The target was a Polynucleobacter protein containing a HicB-like antitoxin domain.

Target sequence: MIQYPATLMRDGDYILVTFKDVPEAITFGETEKDALEKAVEALETALSFYVEANKDFPRPSIMTSGEKMVCVLETNIYSIRQAQNSS

Starting nanobody, numbered sequentially along the chain: QVQLVESGGGLVQAGGSLKVSCAASGRSISGFILAWFRQAPGKEREFVSGIVADSYTQYADSVKGRFTISRDNTKNTVSLQMDSLKPEDTAVYYCAATSRSFIVGFREELFDYWGQGTQVTVSS

Computed backbone of the complex, before any changes:
Amino acid sequence: MIQYPATLMRDGDYILVTFKDVPEAITFGETEKDALEKAVEALETALSFYVEANKDFPRPSIMTSGEKMVCVLETNIYSIRQAQNSS
Amino acid sequence: QVQLVESGGGLVQAGGSLKVSCAASGRSISGFILAWFRQAPGKEREFVSGIVADSYTQYADSVKGRFTISRDNTKNTVSLQMDSLKPEDTAVYYCAATSRSFIVGFREELFDYWGQGTQVTVSS
């Protein structure tokens, strides 16, 4: 299990979720709960590209005030890569 | 199912401006992630600009400060205002969309729907 701090901000009727350690992963939802649930998939997908490129995952920063931790499982990340490589 | 059709391309002199638009049909694009890509002759297609949620935008470094992406969910359109155009902006411009609620660096493989493109030519 690996965790990254997430920042949430309102953008119109949406809650946007970004990650300071994985800035390429951007997600949103209509509620905070919905956006955070989708953030798991966003992280898994982003980290699967690190696997594809043979890169180490970004080092998680320490959570600061106002941030929330989002947890992902390494097995889920590798499963995405296997599905993407299958025909 | 979403169909995307670009329009507004054409010939413009360097330093000029042009606006390209993308009309969507089949479904409302409200809640979609939208982007513009471009492909110059003999080059790979590259990201230009994208918009997430309502107003969260990203731009390729080569176009920052010159291009502006916008969406109009009522008209079901996404547009790209291109100012201070350069000959190196010459390309076919494609709009792209996904109903995913996330993106990872605006990678092409994350977009499900693509238009056929509109040609923009910038003369020196």

All structures and binding outcomes described here were predicted by computation, and none came from an experiment.

The first mutant combined V52→I and A53→M in the binder's CDR2 with V104→R in CDR3. V52 had rested on target I26 and F28, A53 on target D11, Y14 and F28, and V104 on target E24, T45, A46 and F49. Predicted binding deteriorated sharply versus the reference, meaning the best design so far, here the starting nanobody. No reliable pose emerged. Forcing a long, charged arginine against a largely nonpolar helical patch was a plausible cause, though the substitutions were not separated.

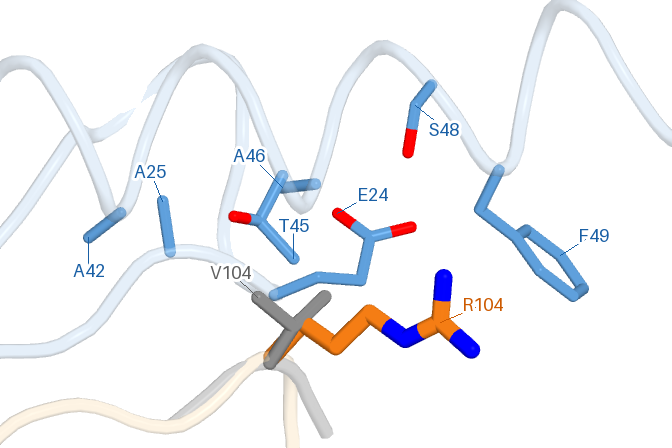
V104→R, with the old side chain in gray, the new one in orange, and target residues including E24, T45, A46 and F49 in blue. Dashes in these pictures mark polar contacts in a single prediction; the text counts only contacts that most of the models share.

S101→T altered a CDR3 serine that made backbone hydrogen bonds with target T27 and F28 and leaned on target K38. Its predicted effect on binding, judged against the reference, was neutral, and it was not adopted. Threonine kept the hydrogen bonds and packed against F28 instead of K38, suggesting that the backbone pairing accommodated either small side chain.

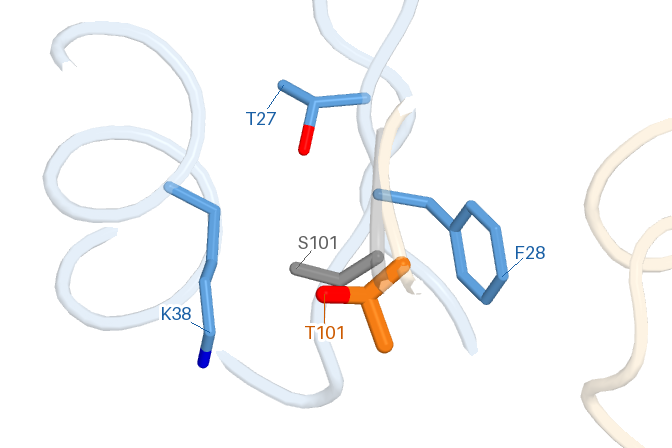
S101→T beside target T27, F28 and K38.

A53→P, Y56→R and I103→E came together. A53 had touched target D11, Y14 and F28; Y56 had covered target L16 and I26 and made a backbone hydrogen bond to D11; I103 had paired with the backbone of I26 and packed against it. This binder was predicted to stick far less well than the reference, and could not be placed with confidence. Charges beside the hydrophobic strand residues, or a loop distorted by proline, could have been responsible.

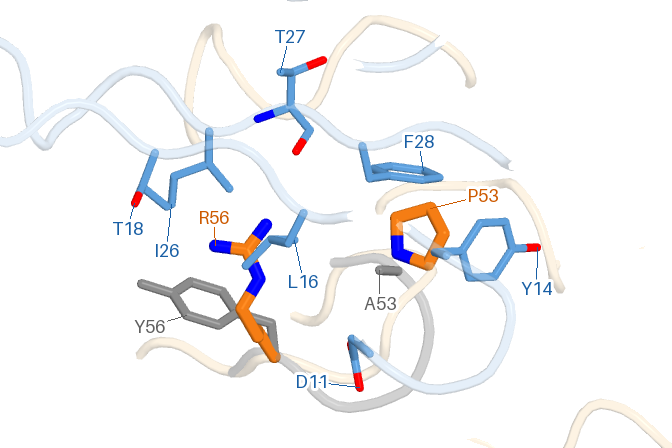
Y56→R and A53→P laid onto the earlier design's pose, near target D11, Y14, L16, I26 and F28.

V52→D and G105→K replaced the valine on target I26 and F28 and a glycine whose backbone bonded to that of target E24. The prediction was for a much poorer binder than the reference, with no dependable pose. Aspartate may have been costly to bury, and lysine may not have fitted where the chains approached so closely.

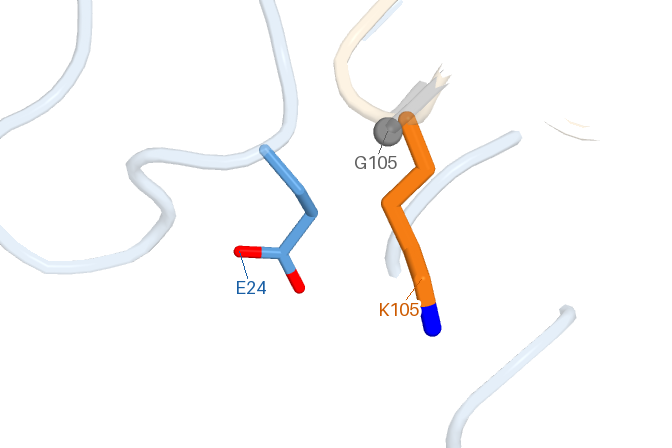
G105→K laid onto the earlier design's pose, beside target E24.

A53→I and I103→T changed the alanine facing target D11, Y14 and F28 and the isoleucine paired with target I26. The mutant gave a predicted affinity gain and became the reference. I53 additionally reached target L16, while T103 preserved the pairing and packing at I26. Binder S101 picked up target F28, although binder D54 lost its packing on target D11 and binder Y56 its hydrogen bond there. Fuller hydrophobic coverage by I53 was a reasonable explanation, but neither substitution was tested alone.

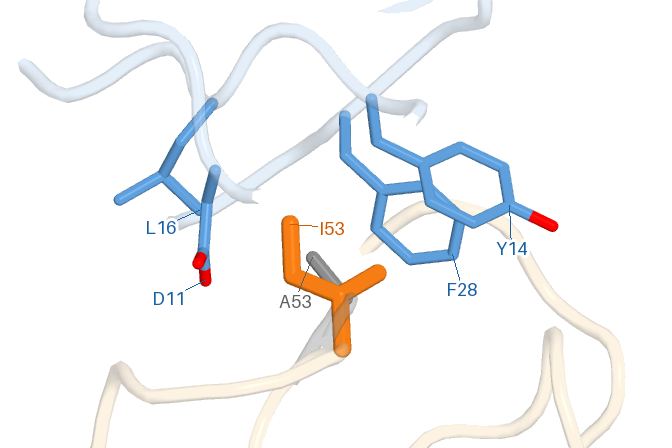
A53→I among target D11, Y14, L16 and F28.

The next mutant carried G31→S, Q58→K and S101→T. G31 had only grazed target Y14 and F28, and Q58 target I26, while S101 bonded to target T27 and F28 and lay against F28 and K38. Predicted binding improved over the reference, and all three were carried forward. S31 remained marginal, K58 made no lasting contact, and T101 reproduced the serine's interactions, so the contacts did not explain the gain.

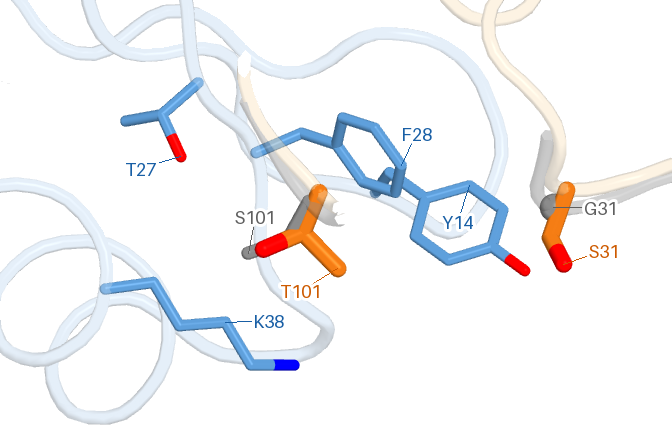
S101→T and G31→S with target Y14, T27, F28 and K38.

I33→L exchanged a CDR1 residue resting on target F28 for its isomer. The computed effect, judged against the reference, was a reduction in binding, and I33 stayed. Leucine still touched F28, so any explanation lay in finer detail, perhaps in how isoleucine's branching near the backbone shaped the loop.

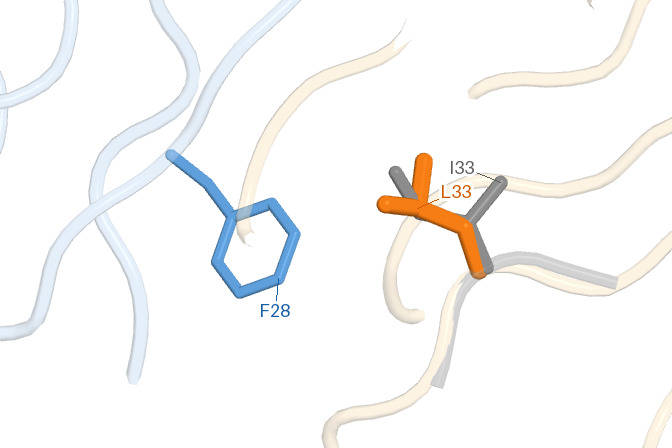
I33→L next to target F28.

R107→E reversed the charge of a CDR3 residue lying against target F49. The binder bearing it was expected to hold the target less well than the reference and was set aside. Glutamate kept the F49 contact. Added negative charge may have been unwelcome on this acidic target, although no specific repulsion appeared.

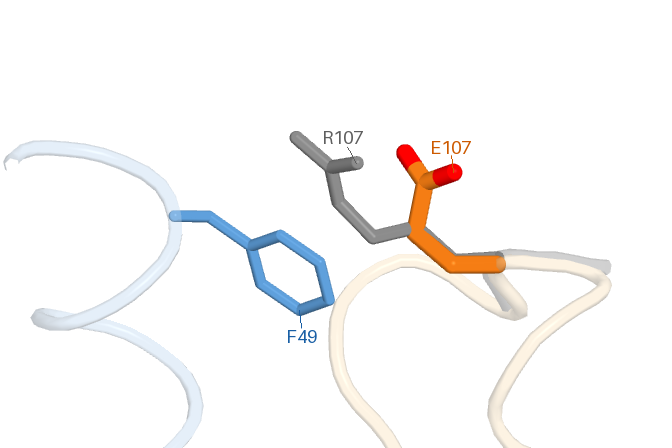
R107→E next to target F49.

F32→V shortened a CDR1 residue that had no consistent contact with the target. It was modelled as a better binder than the reference and took its place. V32 settled against target Y14 and F28; nearby, binder I53 firmed up its contact with target L16, and binder V52 left F28. The smaller side chain probably fitted against the aromatic patch in a way phenylalanine could not.

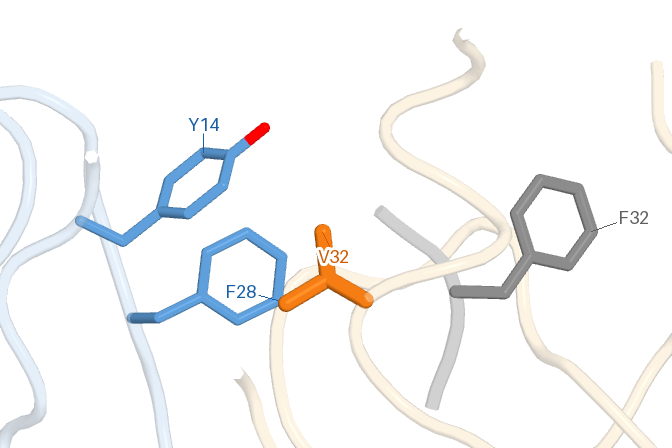
F32→V with target Y14 and F28.

F102→D and L110→Q were paired in CDR3. F102 had spanned target T27, E41, A42 and T45, and L110 had also touched T45. The result was a large loss of predicted affinity. D102 reached only T27 and A42, Q110 disengaged, and binder V104 lost target E24, while binder Y56 gained target T18. Reduced hydrophobic cover on the helix, along with an acid near target E41, probably contributed.

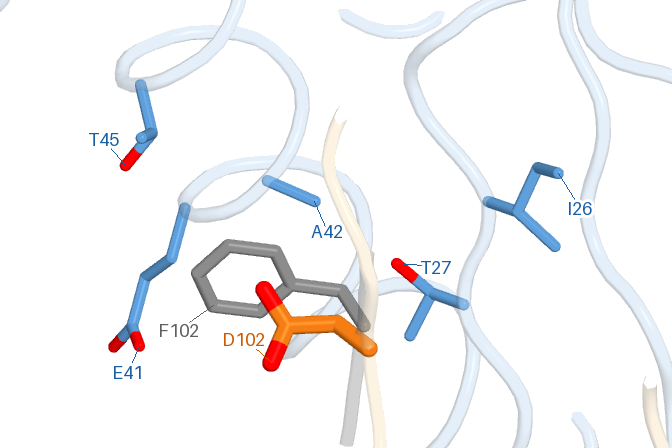
F102→D among target T27, E41, A42 and T45.

I53→V, D54→H and T101→V followed. I53 had contacted target D11, Y14, L16 and F28; D54 had made a backbone hydrogen bond to D11 despite their like charges; T101 had paired with F28 and touched target K38. Computed binding fell far below that of the reference. These contacts survived and H54 packed against D11, but binder V32 lost Y14 and F28 as binder V52 regained F28. Loop rearrangement may have outweighed any relief of charge repulsion, with no single substitution clearly at fault.

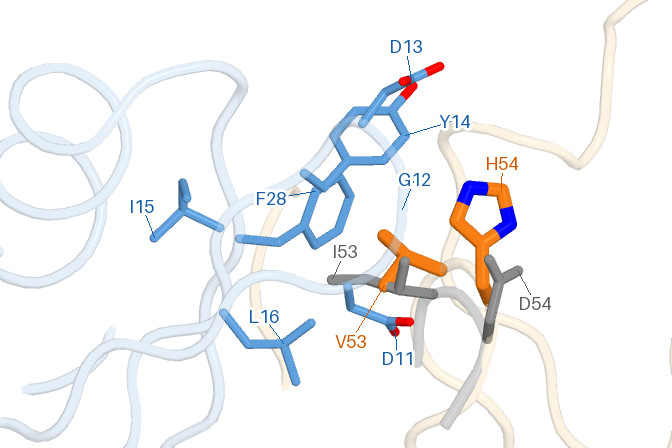
I53→V and D54→H near target D11, Y14, L16 and F28.

I53→Y alone put an aromatic ring at the position facing target D11, Y14, L16 and F28. Its effect on predicted binding was neutral, so the reference kept isoleucine. Tyrosine touched only D11 and Y14, and binder Y56 lost L16. The ring's larger surface may have compensated for the missing contacts.

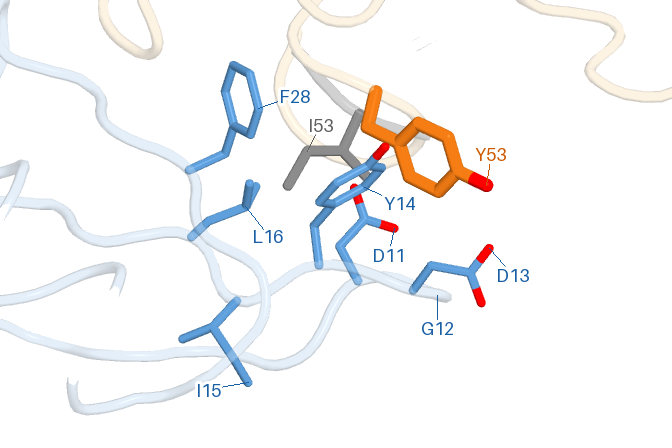
I53→Y near target D11, Y14, L16 and F28.

I29→Y replaced a CDR1 isoleucine that sat against target F28. This binder was predicted to stick about as well as the reference and was not retained. Tyrosine merely brushed target Y14 and F28, which suggested that close packing from this position contributed little.

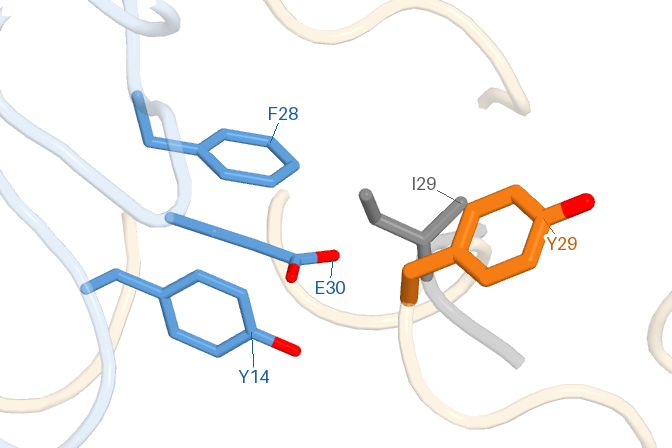
I29→Y with target Y14, F28 and E30.

V52→Y enlarged the valine that now lay on target L16 and I26. The model indicated a far poorer binder than the reference and offered no trustworthy pose. The likeliest reading was that the space over the target strands could not take so bulky a ring.

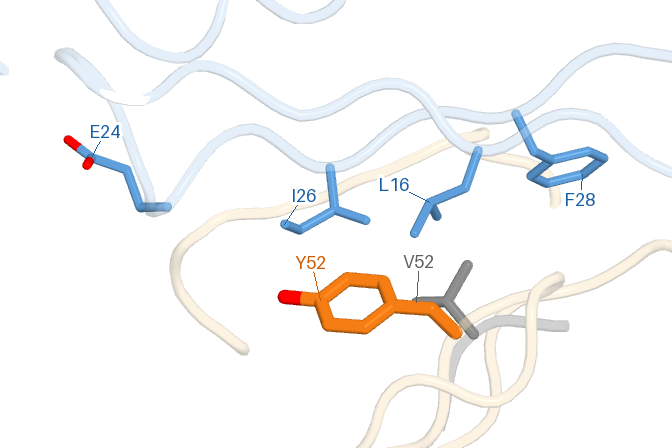
V52→Y laid onto the earlier design's pose, near target L16, I26 and F28.

I33→R and R100→Y changed one residue packed against target F28 and another that only skimmed it. Predicted affinity dropped steeply. R33 still met F28, while Y100 made no stable contact. Binder T101 lost its backbone bond and packing with F28, and binder V32 lost target Y14, although binder V52 and L110 gained target F28 and F49, respectively. A charge at the aromatic patch may have disrupted the strand pairing, but Y100 could also have contributed.

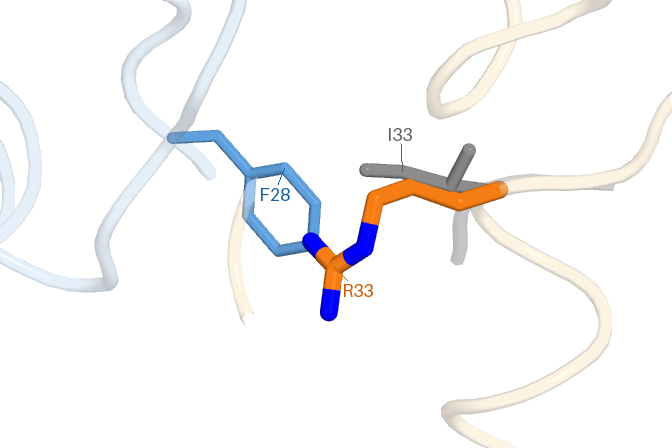
I33→R next to target F28.

I33→Q, Y56→W and F102→E involved all three loops. I33 had touched target F28, Y56 target L16 and I26, and F102 target T27, E41, A42 and T45. Modelled binding deteriorated greatly versus the reference. Q33 and W56 kept their partners, but E102 lost T27 and T45 and sat close to the like charge of E41. Binder V32 came off the target and binder V52 shifted from L16 to F28. Repulsion and lost packing plausibly outweighed a new salt bridge between binder R107 and target E52.

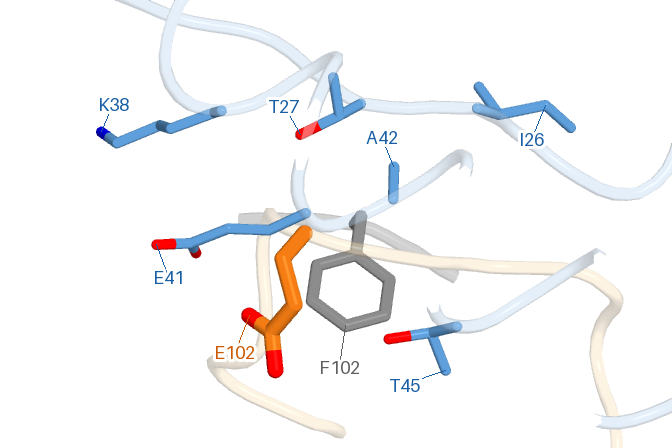
F102→E among target T27, E41, A42 and T45.

V52→G removed the side chain resting on target L16 and I26. Judged against the reference, the effect was a large reduction in predicted binding. Glycine made only glancing contact with target F28. Binder D54 and Y56 found new packing, but binder V32 lost target Y14 and F28, and binder I53 lost target D11. Together with the tyrosine result, this suggested that valine filled a space of limited size and helped seat its neighbours.

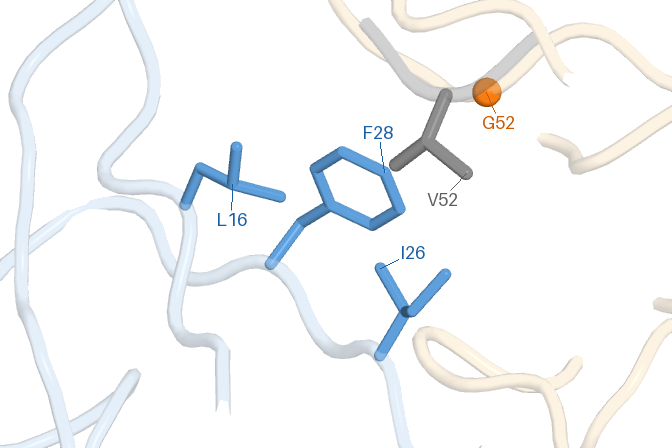
V52→G with target L16, I26 and F28.

Y56→I and V104→T altered the tyrosine over target L16 and I26 and the valine against target E24, T45, A46 and F49. The mutant showed a large predicted affinity loss. I56 kept the same partners, T104 lost E24, and binder V32 and V52 lost target Y14 and L16, respectively. Threonine resembles valine in shape, so burying its hydroxyl was one possible cost; giving up the broad ring at 56 was another.

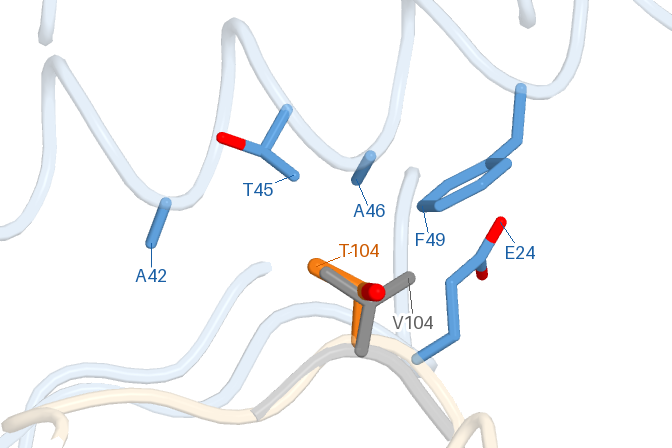
V104→T among target E24, T45, A46 and F49.

T101→S restored the original residue at the position that paired with target F28 and packed against it and target K38. It was predicted to be on par with the reference, and threonine stayed. Serine made the same contacts, again implying that the extra methyl group mattered little.

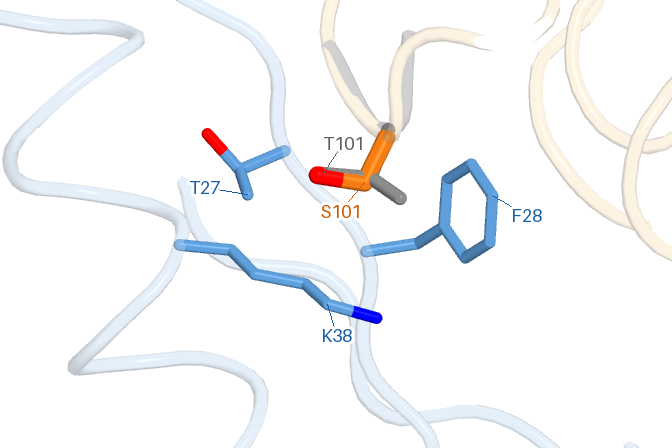
T101→S beside target T27, F28 and K38.

The best design overall was the reference established by F32→V, which also carried G31→S, A53→I, Q58→K, S101→T and I103→T. It was predicted to bind far better than the starting nanobody, with a confidently modelled interface.

Final sequence: QVQLVESGGGLVQAGGSLKVSCAASGRSISSVILAWFRQAPGKEREFVSGIVIDSYTKYADSVKGRFTISRDNTKNTVSLQMDSLKPEDTAVYYCAATSRTFTVGFREELFDYWGQGTQVTVSS

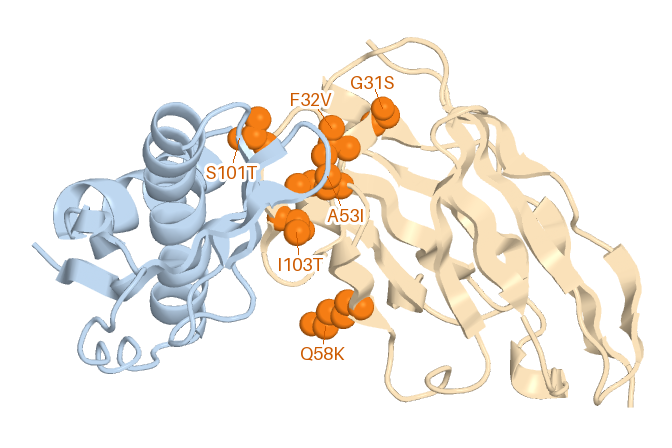
The whole final complex, with the target in pale blue, the binder in pale orange and the side chains that differ from the start as orange spheres.

The predictions favored a binder that paired its CDR3 backbone with the target's strand and covered the nonpolar surfaces on either side. Binder positions 101, 103 and 105 made the pairing, with target F28, I26 and E24, respectively. Serine and threonine served equally at 101, and the best design had threonine at 103 and glycine at 105. Against the target helix from E41 to F49, the favored binder presented hydrophobic F102, V104 and L110, with arginine preferred to glutamate at 107.

Over target Y14, L16, I26 and F28, the predictions favored branched aliphatic side chains in the binder: valine at 32 and 52, and isoleucine at 33 and 53, flanked by Y56. Positions 29 and 53 accepted tyrosine without benefit, whereas 52 tolerated neither tyrosine nor glycine, and even leucine fell short at 33. Binder D54 and S55 supplied hydrogen bonds to target D11.

The clearest thing to avoid was a large change in size at binder position 52. Every mutant that introduced charge at 33, 52, 56 or 102 through 105, or a hydroxyl at 104, was also predicted to bind far worse. Those substitutions always came with others, so they supported keeping the packed surfaces uncharged and largely hydrophobic more firmly than any rule for a single position.